# Shaping a nanobody against a PPM-type phosphatase

A site made largely of loops, with exposed methionines, aliphatic side chains and aromatic rings, poses a double problem: a binder must cover uneven nonpolar surface while satisfying the backbone polar groups it buries. Here that site belongs to a PPM-type phosphatase domain-containing protein from Acidobacteriota. All structures and outcomes below come from computation, and none from experiment.

Target sequence: MLRAFATTDRGPIRRTNEDAFVIDDELGVLIVADGMGGHAAGEVASRLAVEAIVGFLKRSHGEHEYSWPYGIEPHLSLNGNRLRTAIHLANRRVFRAGESHDEYTGMGTTVVCALIAGHQMIVGHVGDSRLYLLRDGLLTQTTQDDSWAAMVLGSSAFGPDAAQQHPMRNVLTNVLGAREQTDVHLQEQILAEGDRLLLCTDGLHGTLDLDALAAVLAEGTDARECADALVKKAIDGGTRDNVTALVAFCEGASHG

Starting nanobody: EVQLVESGGGLVQAGGSLRLSCAASGSISSNDWMGWYRQAPGKQRVVVASISGDGDTYYSNSVKGRFTISRDNAKNTVYLQMNSLKPEDTAVYYCWLAKNLRFIYWGQGTQVTVSS

This is the structural model for those sequences.
């Protein structure tokens, strides 16, 4: 059983909150999205993406033979392919909106999703919003950022310190909705009792280091307490961005 | 939507030179960064060079001293002058544009082949 809560804050500098999130217990889906674009366009991008993902997951709920407009990856489960297709449809939805309205030109969003059925978790993402897993006292990042820094580290063009301090370090190398096609990253995992999940935007993880995230997630007694504390710490730590933390506790079967 | 069109690729002998250019279709500001990466078959993308709106340049160690990046903001164009080419420089070269340090647009690529 997952118990989840999300806290979001516009932050001290931005005029609007362009982050979006969903917690949907019936579908078993958790989503965080970080919208970007001109004034108001980022809010539209993140909302459209979340709506498209939820919409496809609803339409494909309980069906084994759905049309696969983006093909089937033979290495993914049925739910893996459902989430993959949902994210591709979200890309098309945001891209088409940006092409149809001059005020939305150049808009896009990140997305990070967890689709959960029983113990199975499917993680899908585009961009630099992250999913972290706390297990047995160790916090690890499940997703890999689609960022300039990650790309240059992989190529050995720069040393690790130079890449992390480069002015372009946080520039997205992949974003949902900016182009007709995007790279959708999928992973499949098995959840264990006692696991805690954090889905977040860069307003959080760009301000708090791994140790700070781990401490709050480990010490909190429920998902709401963790999410509220994380966002407060990011605000107090001087974040300049929208901040969103979605926390989920993986609890065991009924106690009785 | 910004579109990027590369040109200037081709076949050249080792020790030779090529000049790549990349024209952007959208408006480009002084806050935008431009650059190049390359990808050899079966390998990951490697950053080659980047240039800021103010003209600051960065090069990977493998091309430093041989390649020169430049830009013409009036033409929305970035150039890569490649001298002293080696067979290991063989790759598809993609230009890129980072709008307002938010996210990157990519071109379709141009093939550079350096024969020994």
């Amino acid at each position: 059983m997952l118990r989840a809560f999300a806290t979001t804050d516009r932050g001290p500098i931005r005029r609007t909150n362009e982050d979006a999130f969903v917690i949907d217990d019936e579908l078993g889906v958790l989503i965080v999205a970080d919208g970007m674009g001109g004034h108001a366009a980022g809010e539209v991008a993140s909302r459209l993406a979340v709506e498209a993902i939820v919409g496809f997951l609803k339409r494909s709920h309980g069906e084994h033979e759905y049309s696969w407009p983006y093909g089937i990856e033979p290495h993914l489960s049925l739910n893996g392919n459902r989430l993959r297709t949902a994210i591709h449809l979200a890309n098309r939805r945001v891209f088409r909106a940006g092409e149809s309205h001059d005020e939305y030109t150049g808009m896009g969003t990140t997305v990070v999703c967890a689709l959960i059925a029983g113990h199975q978790m499917i993680v899908g993402h585009v961009g630099d919003s992250r999913l972290y897993l706390l297990r047995d006292g160790l916090l690890t990042q499940t997703t890999q950022d689609d960022s300039w820094a990650a790309m240059v580290l992989g190529s050995s063009a720069f040393g690790p310190d130079a890449a992390q301090q480069h002015p372009m370090r946080n520039v997205l190398t992949n974003v949902l909705g900016a182009r007709e096609q995007t790279d959708v990253h999928l992973q499949e995992q098995i959840l264990a009792e006692g696991d805690r999940l954090l889905l977040c935007t860069d307003g959080l993880h760009g301000t708090l280091d791994l140790d700070a995230l781990a401490a709050v997630l480990a010490e909190g007694t429920d998902a709401r307490e963790c999410a509220d504390a994380l966002v407060k710490k990011a605000i107090d730590g001087g974040t300049r961005d929208n901040v969103t933390a979605l926390v989920a506790f993986c609890e065991g079967a009924s106690h009785g | 939507e910004v579109q990027l069109v590369e040109s200037g690729g081709g076949l050249v002998q080792a020790g030779g030179s090529l000049r790549l250019s990349c024209a952007a279709s959208g408006s480009i500001s002084s806050n935008d960064w431009m650059g190049w990466y390359r990808q050899a078959p079966g390998k990951q993308r490697v950053v080659v060079a980047s240039i800021s709106g103010d003209g600051d340049t960065y090069y990977s160690n493998s091309v430093k001293g041989r390649f020169t990046i430049s830009r013409d903001n009036a033409k929305n164009t970035v150039y890569l002058q490649m001298n002293s080419l080696k067979p290991e420089d063989t790759a598809v070269y993609y230009c890129w544009l980072a709008k307002n340090l938010r996210f990157i647009y990519w071109g379709q690529g141009t093939q550079v082949t350096v024969s020994s």

Numbering is sequential along each chain, with no antibody scheme. Each round mutates the incumbent, the best nanobody so far.

## Round 1: R102E and F103Y

In CDR3, R102 lies against target M36 and shares a backbone hydrogen bond with target L172. Its neighbor F103 nestles among target M36, L172, V175 and A178.

Predicted affinity is higher, and the double mutant becomes the incumbent. E102 keeps the backbone bond but leaves the methionine. Y103 retains the ring's contacts and adds a hydrogen bond to the backbone of target G106, a plausible benefit, although the two mutations cannot be separated here.

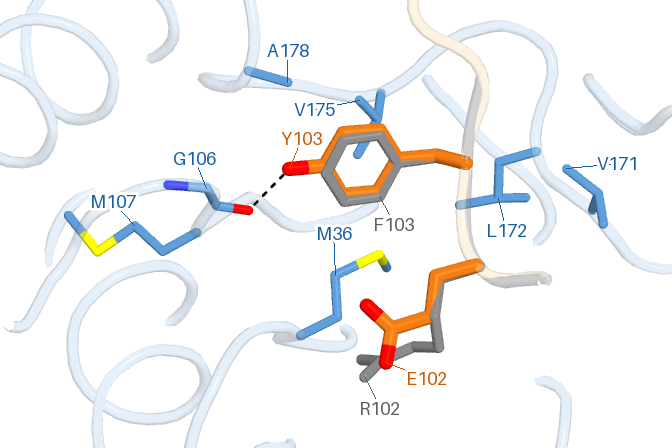
R102E and F103Y near target M36, G106 and L172, with old side chains gray, new ones orange and target residues blue. Only one of the repeated predictions is pictured each time, with dashes for its possible hydrogen bonds; a bond that most other predictions lack is treated as absent in the text.

## Round 2: I104L

I104, in CDR3, touches target V171 and pairs its backbone with target L172.

The mutation is predicted to improve binding and is kept. Leucine preserves both interactions, reaches target W148 and hydrogen-bonds through its backbone to target R179, while binder A98 gains contact with target V171. Moving the side chain's branch outward may ease the fit.

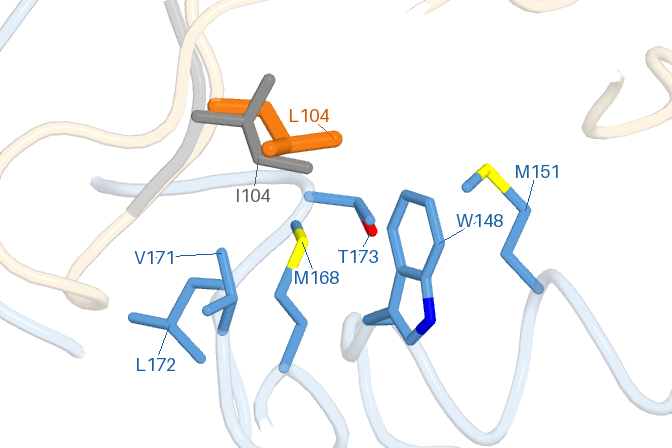
I104L with target W148, V171 and L172.

## Round 3: Y58A and L101T

Y58 in CDR2 rests on target H166, and L101 in CDR3 covers target M168 and V171.

The pair is expected to hurt, so the incumbent stands. A58 contacts target F158, while T101 only grazes target V171. Lost packing at either position could be responsible.

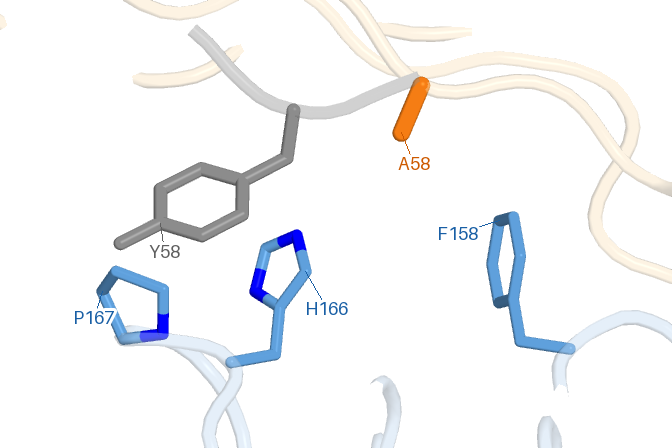
Y58A with target F158, H166 and P167.

## Round 4: Y105F

CDR3 residue Y105 only brushes target G106 and R179.

Predicted affinity is essentially unchanged, and tyrosine stays. F105 settles against target R179 and binder S50 hydrogen-bonds to target H166, but binder A98 loses target V171. This hydroxyl seems to matter little.

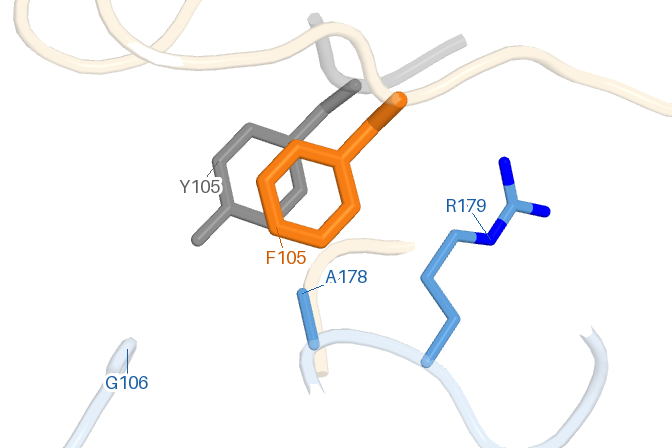
Y105F with target G106, A178 and R179.

## Round 5: L101Y and Y103F

Binder L101 spans target M168 and V171, while binder Y103 occupies its nonpolar pocket and bonds to target G106.

These mutations are predicted to impair binding severely and are dropped. Y101 trades target M168 for P167, and F103 loses the hydrogen bond. Elsewhere, binder N61 bonds to the backbone of target S156, and binder W106 leaves target T173. Either mutation could account for the loss.

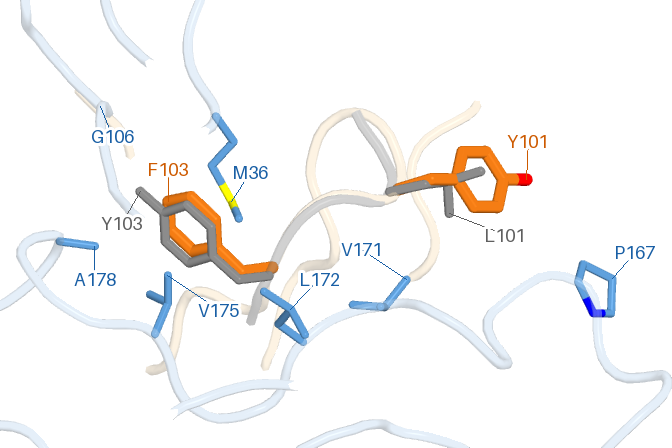
L101Y and Y103F with target G106, P167 and V171.

## Round 6: D32N and Y103F

D32 in CDR1 has no stable contact with the target, whereas Y103 reaches the backbone of target G106.

Predicted affinity is lower, and neither mutation is kept. N32 likewise makes no lasting contact, and F103 fills the pocket without the hydrogen bond. The missing hydroxyl is the likelier cause, though an indirect effect of D32N remains possible.

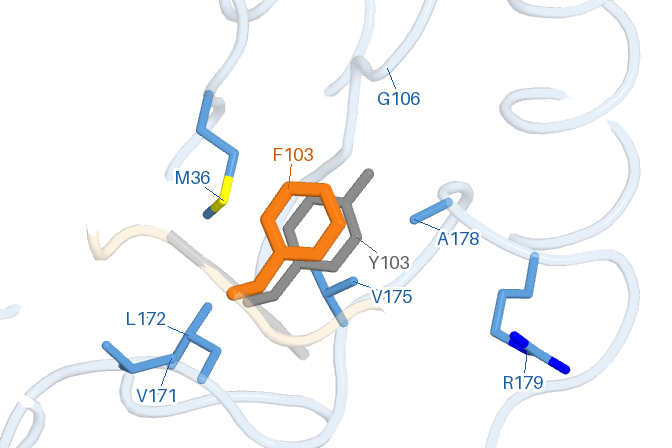
Y103F with target M36, G106 and V175.

## Round 7: Y59L and W96L

Y59 in CDR2 skims target F158, and W96 in CDR3 lies against target W148 and M168.

Predicted binding is about the same, so the incumbent remains. L59 still skims its partner, L96 only grazes target M168, and binder W106 loses target T173. The contacts do not explain why this thinner packing is tolerated.

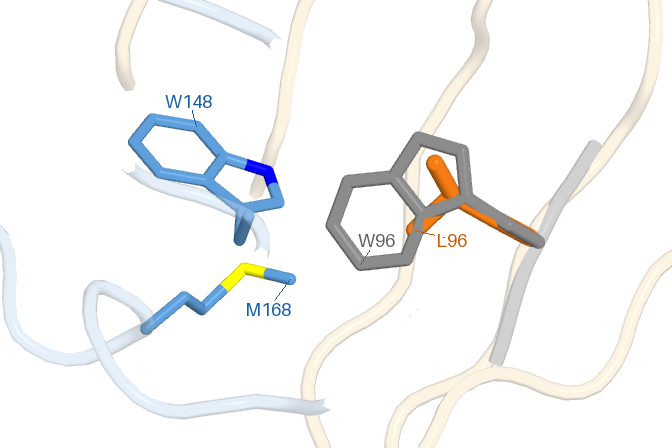
W96L with target W148 and M168.

## Round 8: S50P and Y58K

Both CDR2 residues face target H166, S50 touching it lightly and Y58 more fully.

Together the mutations are predicted to boost binding, and both enter the incumbent. P50 meets target W148 and F158, and K58 also leans on that phenylalanine. Proline's ring and lysine's methylene chain probably suit these aromatic surfaces.

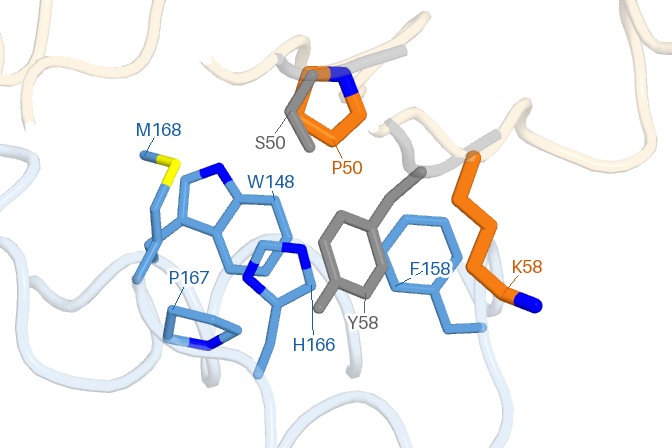
S50P and Y58K with target W148, F158 and H166.

## Round 9: Y103K

Binder Y103 contacts target M36, L172, V175 and A178, besides bonding to target G106.

With lysine, predicted affinity is far lower, so tyrosine stays. K103 also makes the hydrogen bond, but of the four packing partners keeps only target V175. New contacts from binder W106 to target T173 and binder G107 to target R179 do not compensate. The bond appears insufficient without the ring.

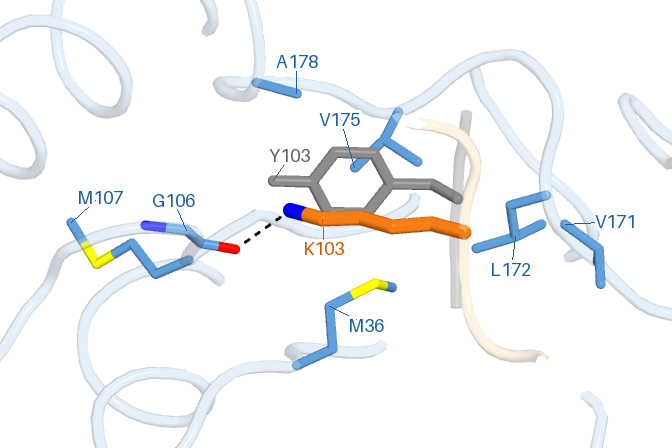
Y103K with target M36, G106, L172 and V175.

## Round 10: Y103S and L104Y

Binder Y103 fills its pocket, while L104 now touches target V171 and T173 and pairs with the backbone of target L172.

The combination is expected to hurt greatly and is discarded. No reliable binding arrangement emerges, so contacts cannot be read. An emptied pocket and crowding at binder position 104 are both conjectures.

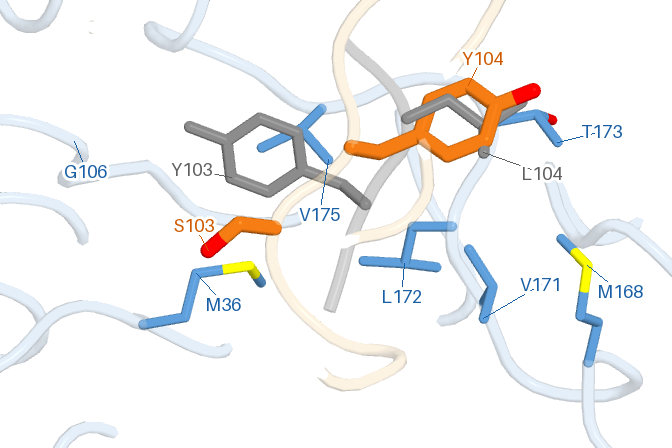
Y103S and L104Y with target M36, V171, L172 and T173.

## Round 11: P50G

Binder P50 sits against target W148 and F158.

Glycine is predicted to diminish binding sharply, and proline is retained. G50 makes no persistent contact, although binder K58 gains target H166 and binder N61 forms a backbone bond with target A157. This single mutation shows that proline matters in this incumbent, probably through packing, backbone rigidity or both.

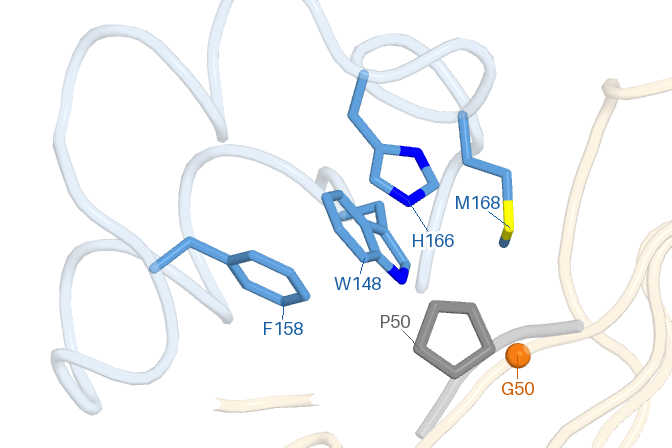
P50G with target W148 and F158.

## Round 12: Y59S and E102V

Binder Y59 lightly touches target A157 and F158, and binder E102 makes only its backbone bond to target L172.

The variant has lower predicted affinity and is set aside. S59 brushes only target F158, while V102 keeps the bond and adds contact with target M36. These contacts offer no clear explanation.

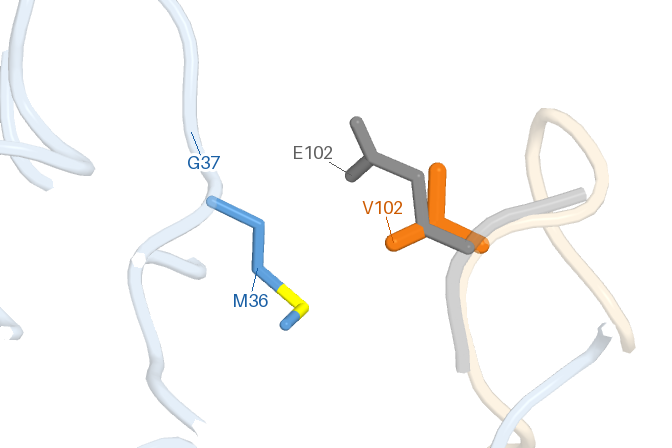
E102V with target M36 and G37.

## Round 13: E102Y and Y103I

Binder E102 pairs with the backbone of target L172, next to Y103 in its pocket.

Predicted binding falls steeply, leaving the incumbent in place. The variant cannot be placed on the target with confidence. Isoleucine lacks both ring and hydroxyl, which may matter, but E102Y could also contribute.

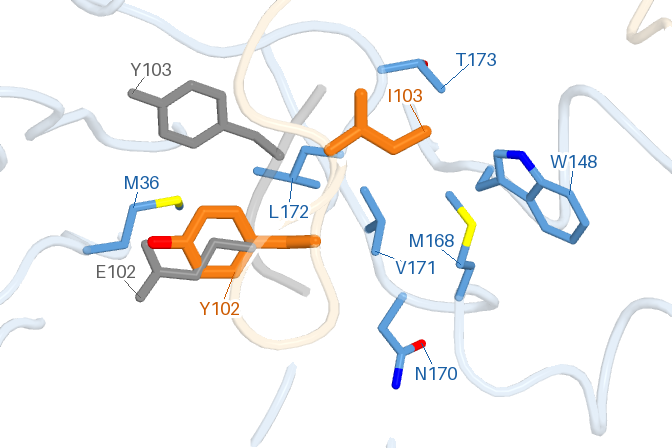
E102Y and Y103I, laid onto the earlier design's pose, with target M36, V171 and L172.

## Round 14: L101V and Y103F

Binder L101 contacts target M168 and V171, and binder Y103 bonds to target G106.

The pair is predicted to impair binding strongly and is rejected. V101 loses target M168 and F103 loses the bond, though binder W106 regains target T173. The drop exceeds that of round 6, suggesting that leucine's reach matters, although the incumbents differ.

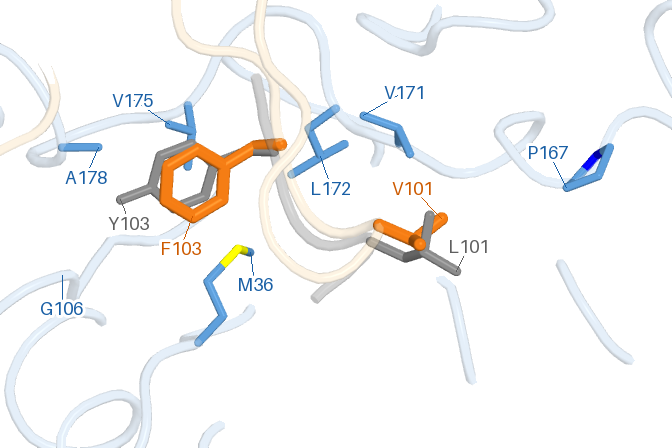
L101V and Y103F with target G106, P167 and V171.

## Round 15: A98W and L104F

In CDR3, A98 touches target M168 and V171. Binder L104 shares that valine, touches target T173 and bonds to target L172.

Predicted affinity is much lower, and the incumbent holds. The modelled complex is too uncertain to assign contacts. Two larger rings beside the same valine may simply not fit.

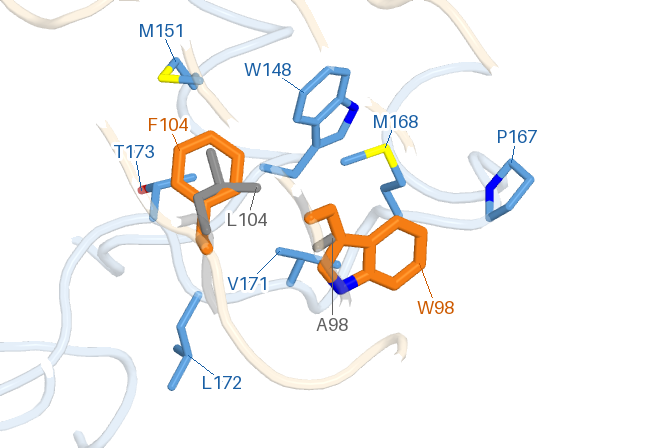
A98W and L104F with target W148, M168 and V171.

## The resulting design

The best design is the incumbent from round 8, carrying S50P, Y58K, R102E, F103Y and I104L. Its predicted affinity is far higher than the starting nanobody's, and its interface is modelled with confidence.

Final sequence: EVQLVESGGGLVQAGGSLRLSCAASGSISSNDWMGWYRQAPGKQRVVVAPISGDGDTKYSNSVKGRFTISRDNAKNTVYLQMNSLKPEDTAVYYCWLAKNLEYLYWGQGTQVTVSS

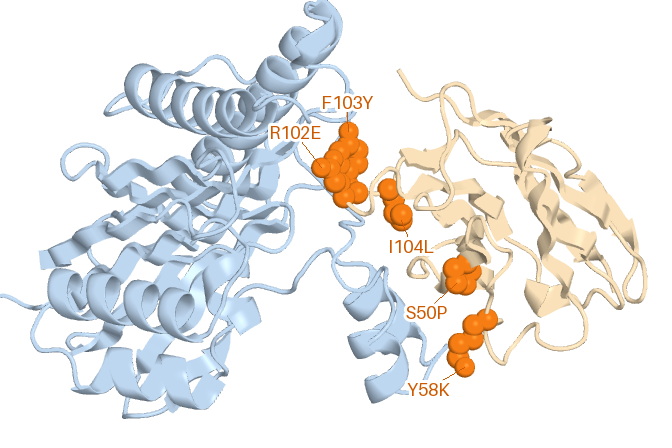
The whole final complex, with the target pale blue, the binder pale orange and side chains that differ from the start as orange spheres.

## What this target wants

The predictions favor a CDR3 whose backbone, at positions 102 and 104, pairs with target L172. Between them they favor tyrosine at 103, its ring among nonpolar side chains and its hydroxyl reaching target G106. Leucine is preferred to isoleucine at binder position 104, and binder L101 and A98 cover target M168 and V171.

In CDR2, the predictions favor proline at 50, against target W148 and F158. Binder K58 and E102 belong to favorable pairs, but their separate contributions are unknown. Binder W33, V46, V47 and S60 extend the interface and remain untested, while positions 59, 96 and 105 tolerate some change.

The clearest things to avoid in the binder are glycine at 50 and lysine at 103. Paired mutations also argue, less directly, against removing the hydroxyl or ring at 103, replacing leucine at 101, and putting bulky aromatics at 98 and 104.